# Recognizing a HicB family antitoxin with a helical minibinder

A surface that mixes charged and greasy groups poses a problem: burying hydrocarbon is favorable, but stripping water from a charge is costly unless a partner replaces it. This site on a Pyramidobacter HicB family antitoxin placed carboxylates near aromatic and aliphatic side chains, facing an 83-residue binder with two helices.

Target sequence: MVKDIEYYMSLPYKIETEKLRPADGGGFRMFMPELGSFVVQGDGETLDDAWAMLKEVQKEIIGLWLARGQEVPEPDSIKRYSGKIALRISPDLHKKLVSQAKQNNTSLNHYISQALEAYTSVEWLVKCFNEQAPYSCSMQKYTTPNKKSPVMRQEISVEEKGPIQWQNVA

Starting binder: SEKRARYMLRIYDNYLEDLKEMIEQLEEVIEFLEKNAGDGDELLRELLASAKENLAAVKERYQSLEDAKGAYERRAEERRRRQ

Co-folded model of the target and the binder:
Amino acid sequence: MVKDIEYYMSLPYKIETEKLRPADGGGFRMFMPELGSFVVQGDGETLDDAWAMLKEVQKEIIGLWLARGQEVPEPDSIKRYSGKIALRISPDLHKKLVSQAKQNNTSLNHYISQALEAYTSVEWLVKCFNEQAPYSCSMQKYTTPNKKSPVMRQEISVEEKGPIQWQNVA
Amino acid sequence: SEKRARYMLRIYDNYLEDLKEMIEQLEEVIEFLEKNAGDGDELLRELLASAKENLAAVKERYQSLEDAKGAYERRAEERRRRQ
Repeated sequence: MVKDIEYYMSLPYKIETEKLRPADGGGFRMFMPELGSFVVQGDGETLDDAWAMLKEVQKEIIGLWLARGQEVPEPDSIKRYSGKIALRISPDLHKKLVSQAKQNNTSLNHYISQALEAYTSVEWLVKCFNEQAPYSCSMQKYTTPNKKSPVMRQEISVEEKGPIQWQNVA
Repeated sequence: SEKRARYMLRIYDNYLEDLKEMIEQLEEVIEFLEKNAGDGDELLRELLASAKENLAAVKERYQSLEDAKGAYERRAEERRRRQ
């Protein structure tokens, strides 16, 4: 099967919108966090203008990726995840986890799952409160991994988590 | 507006600079490991492989962001000409 530009342009990528402050020039910014929050974006005075630019940029960038033979990310909504992870940890951590699972009368796998769920929930809340007003965070923001960027930090949306750009970067 | 365009281009430039610093740091780490790693050290070999994978990923992101900046600049220029 050939995955060409028309294939990717039809996929249900998440679209997020941000109203820009007058100090930043006003208007609206739209972006596709699954393709990169500042890689595939558009802006304009109206939402229609921002949308038009967004779709033009989406087509241009994906076209470049395909021309270079690069893999194009697909939206999370169509991805399947088995839930299986191959994980290697230190012997000391392994011992601690076994002991903690016993203390909580649960399996090792279940204990680890609970800890990971708790951690990921806390992390997105902290980033949401650190960056923006809580109630609008999920609808207008997404994240990048760079701490030095004064404006473009990692952001978490409540329900429409674009990939937190954690990283495989440094 | 021109104010918005300047704002966005500043963001692109800041992000590109941060990625450039990461690339330079990874290149220095790789150079150090290649010069100073013992031939049989499995840990250092794994670290070298990981650093090279990270470097490739950061370079790819840098290229994508450069492409995005170019796409943005062209469209901002077209908008200015229409006004």

All structures and outcomes were computed, with predictions standing in for binding assays. Each round mutated the reference, meaning the best design so far.

## Round 1: K3L, R4P and M8Q

In the first helix, binder K3 touched target A23 and G25, and M8 touched target L20 and R29. Binder R4 formed salt bridges with target D43 and E45 and hydrogen-bonded to the G26 backbone. Once K3L, R4P and M8Q were adopted, predicted binding became far looser. No reliable pose emerged. Proline removes the charge and can disrupt a helix, but its share of the loss was not isolated.

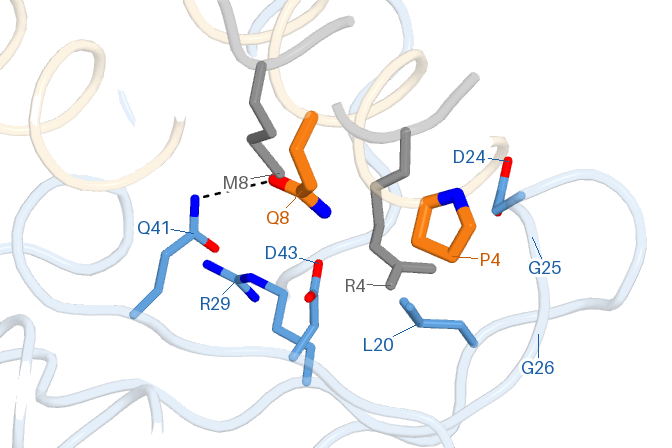
R4P and M8Q near target L20, R29 and D43, with old side chains gray, new ones orange and target residues blue. These views use one predicted model apiece and draw its polar contacts as dashes; the discussion ignores those that don't recur across predictions.

## Round 2: R4Q, N54Y and R75K

Binder R4 paired with target D43 and E45, R75 paired with target E56 and E60, and N54 had no persistent contact. Given R4Q, N54Y and R75K, the variant was expected to fall far short of the reference. In a shifted pose, Q4 retained backbone hydrogen bonding, K75 paired only with target E60, and Y54 grazed target V151. Lost charge pairing plausibly contributed.

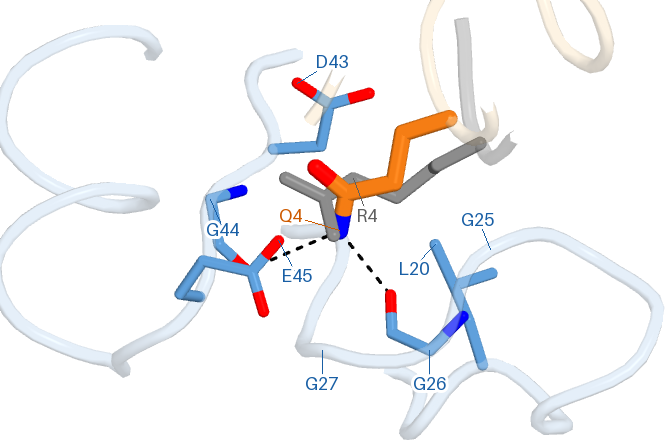
R4Q beside target G26, D43, G44 and E45.

## Round 3: Q63D

Binder Q63, in the second helix, rested against target R68. The predicted effect of Q63D was to weaken binding. The pose moved and D63 made no lasting contact. Aspartate might seem a natural partner for arginine, but was probably too short here.

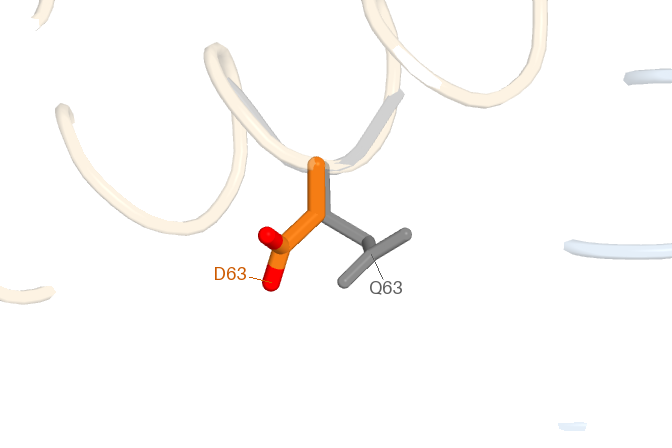
Q63D, with the old binder overlaid on the new pose and no target residue close enough to draw.

## Round 4: N14D

Binder N14, in the first helix, had no stable target contact. With N14D in place, the modelled binder held about as tightly as before. D14 also stayed unengaged, presumably leaving its charge in water. The mutation was not kept.

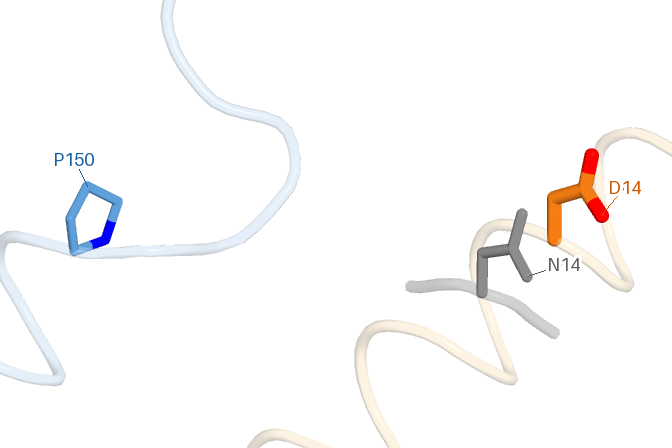
N14D with target P150.

## Round 5: R4S

Besides its salt bridges, binder R4 lay along target L20, G25, D43 and G44. Given R4S alone, the variant was expected to bind far less well than the reference. S4 touched target G25 and hydrogen-bonded to D43, but the salt bridges vanished and the pose shifted. Arginine's reach and charge both appeared to matter.

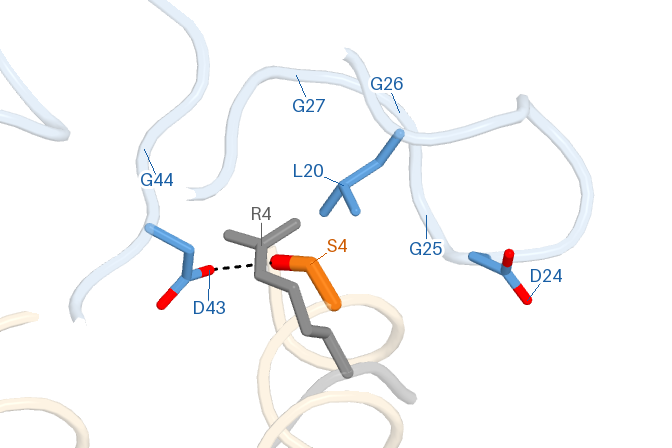
R4S among target L20, G25, G26 and D43.

## Round 6: R79Q

Binder R79, late in the second helix, formed a salt bridge with target D43 and a hydrogen bond to its backbone. R79Q weakened computed binding sharply, leaving no trustworthy pose. Glutamine can donate hydrogen bonds but cannot balance a carboxylate, suggesting that D43 needed a cation on this side too.

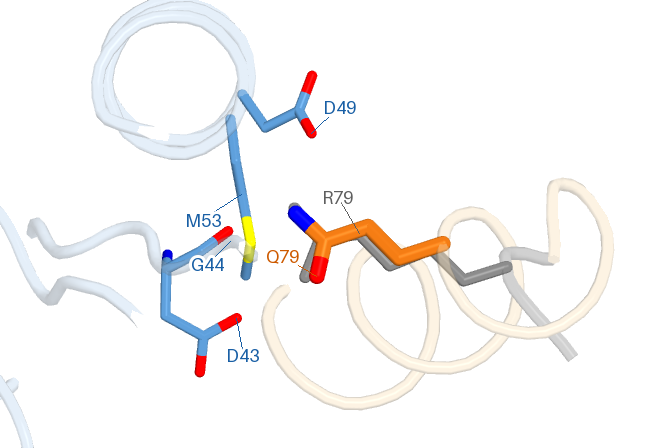
R79Q, overlaid on the earlier design's pose, near target D43, G44 and M53.

## Round 7: M8I

Binder M8 lay against target L20 and R29. Once M8I was adopted, the binder was predicted to hold the target more tightly, and this became the reference. I8 touched target D43 instead, and the adjusted pose brought binder L65 against target V39 and R79 into closer packing with D43. The compact, branched side chain may have let both helices seat better.

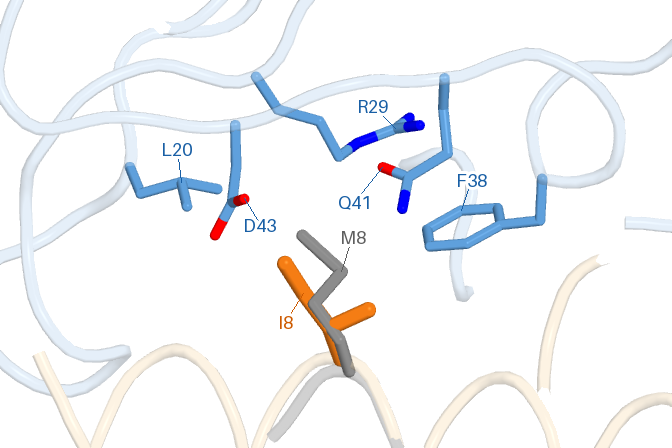
M8I among target L20, R29, Q41 and D43.

## Round 8: E60Q

Binder E60 touched and hydrogen-bonded to target Q70. Given E60Q, the variant was expected to roughly equal the reference, which was retained. Q60 still touched target Q70 in a shifted pose, without the hydrogen bond. Neither that bond nor the charge seemed essential.

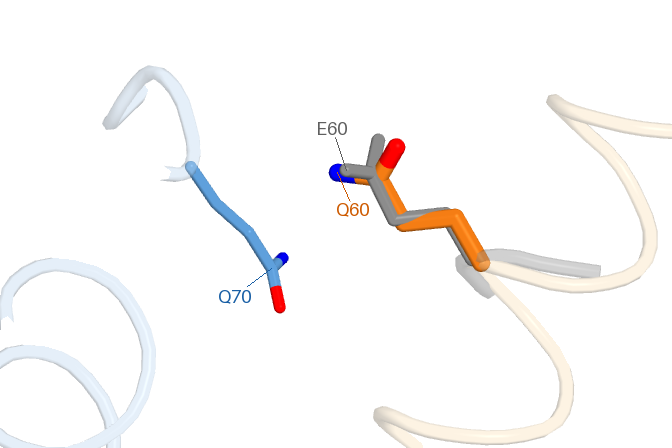
E60Q beside target Q70.

## Round 9: I11V

Binder I11 sat against the ring of target F38. I11V left predicted binding essentially as it was. Valine preserved the contact, so the extra carbon apparently added little. The reference kept I11.

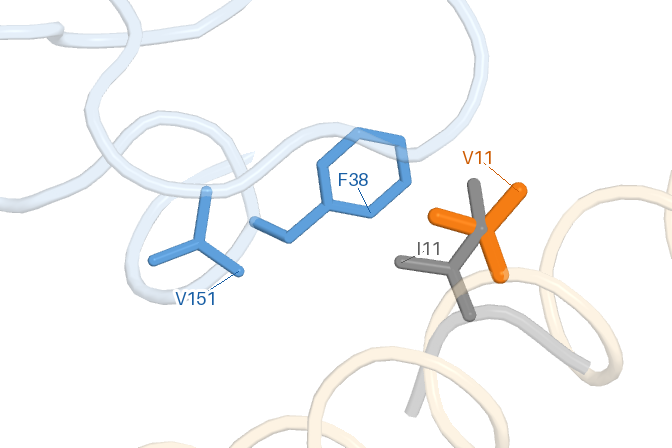
I11V with target F38 and V151.

## Round 10: Y12W, E60M and Q63N

Binder Y12 leaned on target F38 and hydrogen-bonded to its backbone and to Q41. Binder E60 met target Q70, and Q63 met target R68. With Y12W, E60M and Q63N together, modelled binding was much looser, and no dependable pose was found. Tryptophan is bulkier and lacks tyrosine's hydroxyl, while asparagine shortens position 63, so several causes were possible.

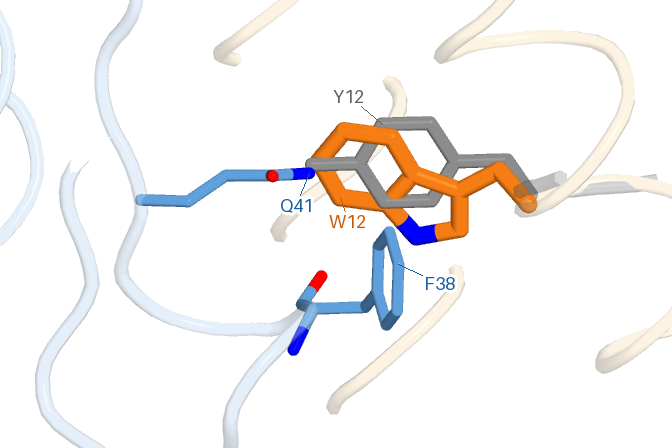
Y12W beside target F38 and Q41.

## Round 11: K3L, L43K and R79H

Binder K3 touched target A23 and G25, L43 had no regular target contact, and R79 gripped target D43. Given K3L, L43K and R79H, the variant was expected to trail the reference badly. Its placement was too uncertain to interpret. Short, mostly neutral histidine would be a poor substitute for R79, consistent with round 6, though the other mutations may have contributed.

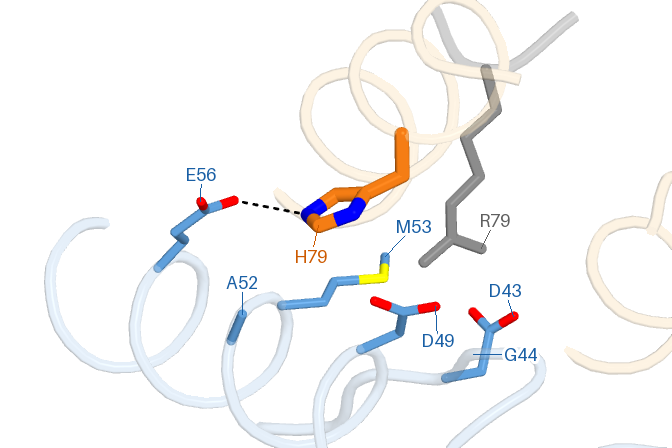
R79H near target D43, G44 and M53.

## Round 12: E60Q, A71I and R75L

In the second helix, binder E60 met target Q70, and A71 only brushed the target's own E60. Binder R75 lay on target M53 and V57, forming salt bridges with target E56 and E60. The predicted effect of E60Q, A71I and R75L was to strengthen binding, and all three entered the reference.

Q60 still touched target Q70, I71 packed against target E60 and I61, and L75 against target M53 and E56. Nonpolar packing on this target helix apparently outweighed the lost salt bridges. E60Q alone had been neutral, which pointed toward the other two mutations without separating them.

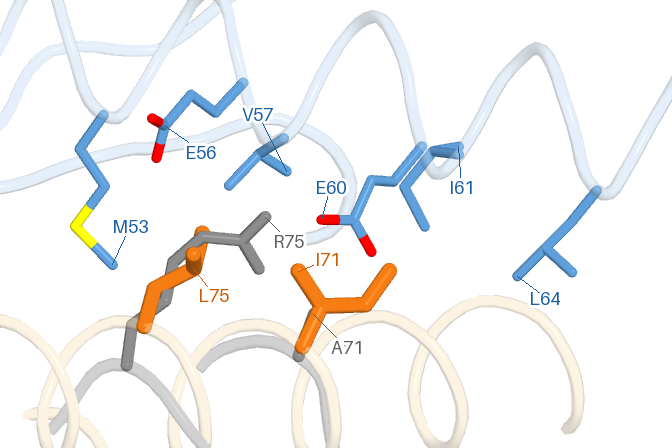
R75L and A71I facing target M53, E56, E60 and I61.

## Round 13: R4Y, Y7H and I11F

Binder R4 paired with target D43 and E45, Y7 touched target D24, and I11 touched target F38. Once R4Y, Y7H and I11F were adopted, computed binding loosened greatly. The pose changed: Y4 hydrogen-bonded to target R29 and Q41, H7 made only glancing contacts, and F11 added target M139 and Y142. These contacts probably could not replace the arginine's salt bridges, although no mutation was isolated.

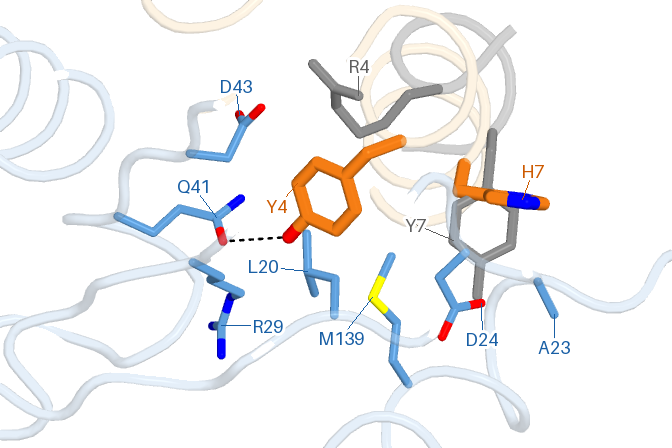
R4Y and Y7H near target D24, R29, Q41 and D43, with the old binder overlaid on the new pose.

## Round 14: Y12L

Binder Y12 combined packing on target F38 with hydrogen bonds to that residue's backbone and to Q41. Given Y12L, the variant was expected to fall well below the reference. L12 still touched F38 but lost those bonds, and as the pose shifted, binder S64 lost its hydrogen bond to target W65. Hydrophobic contact alone appeared insufficient.

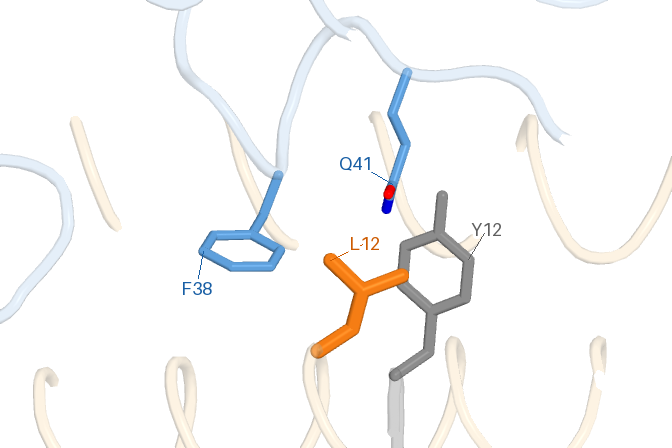
Y12L beside target F38 and Q41.

## Round 15: R61I

Binder R61, in the second helix, had no consistent target partner. R61I did little to predicted binding and was not carried forward. I61 reached target V158 in a shifted pose, but this peripheral contact brought no evident benefit.

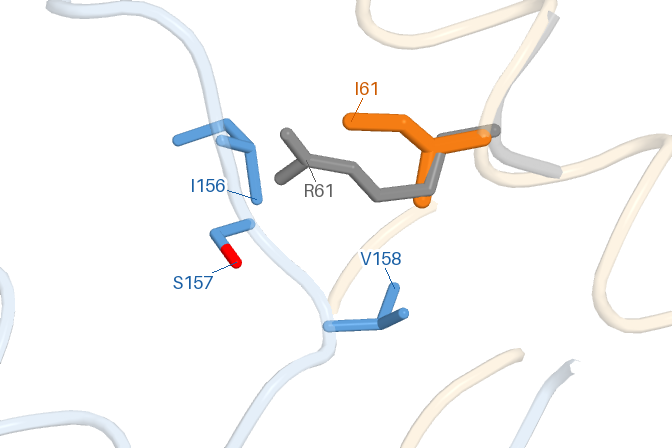
R61I near target I156, S157 and V158, with the old binder overlaid on the new pose.

## Round 16: R4K, Y15W and R61V

Binder R4 bridged target D43 and E45, Y15 touched target F38 and V169, and R61 was unengaged. With R4K, Y15W and R61V installed, the binder was predicted to bind more loosely. The pose moved, and K4 kept the salt bridge to target E45 but lost that to D43. W15 now met target L125, C128 and F129, while V61 met target V122. Lysine may have only partly replaced arginine's broad guanidinium group, but losing the F38 contact at position 15 could also have mattered.

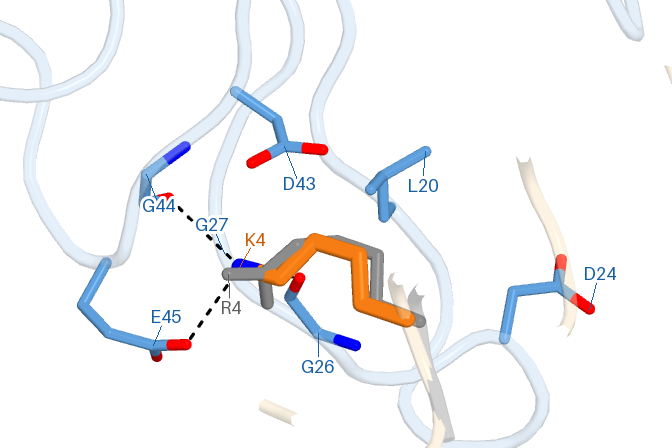
R4K near target G26, D43 and E45, with the old binder overlaid on the new pose.

## The best design and what the target favors

The best design came from round 12 and carried M8I, E60Q, A71I and R75L. It had a confidently modelled interface and was predicted to bind better than the start.

Final binder: SEKRARYILRIYDNYLEDLKEMIEQLEEVIEFLEKNAGDGDELLRELLASAKENLAAVKQRYQSLEDAKGIYERLAEERRRRQ

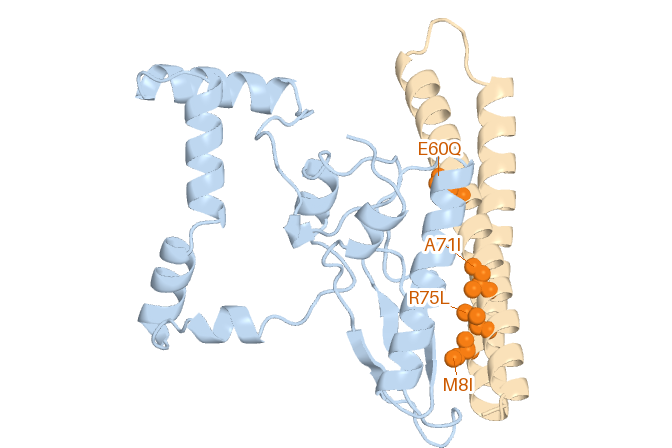
The final complex, with the target pale blue, the binder pale orange and side chains differing from the start as orange spheres.

The predictions favored arginine at binder positions 4 and 79, both engaging target D43, with R4 also reaching E45. They favored tyrosine at 12, joining packing on target F38 with hydrogen bonding to its backbone and Q41. Isoleucine suited position 8, and either isoleucine or valine suited 11. Against the target helix bearing M53 and I61, they favored I71 and L75, tested only together, even at the cost of salt bridges. Binder S64, L65, D67, Y72 and R74 also lined the interface but were never varied.

Binder positions 14, 60 and 61 tolerated the single mutations tried. The predictions argued against removing the cations around target D43, replacing Y12 with a purely nonpolar side chain, or shortening Q63 to aspartate.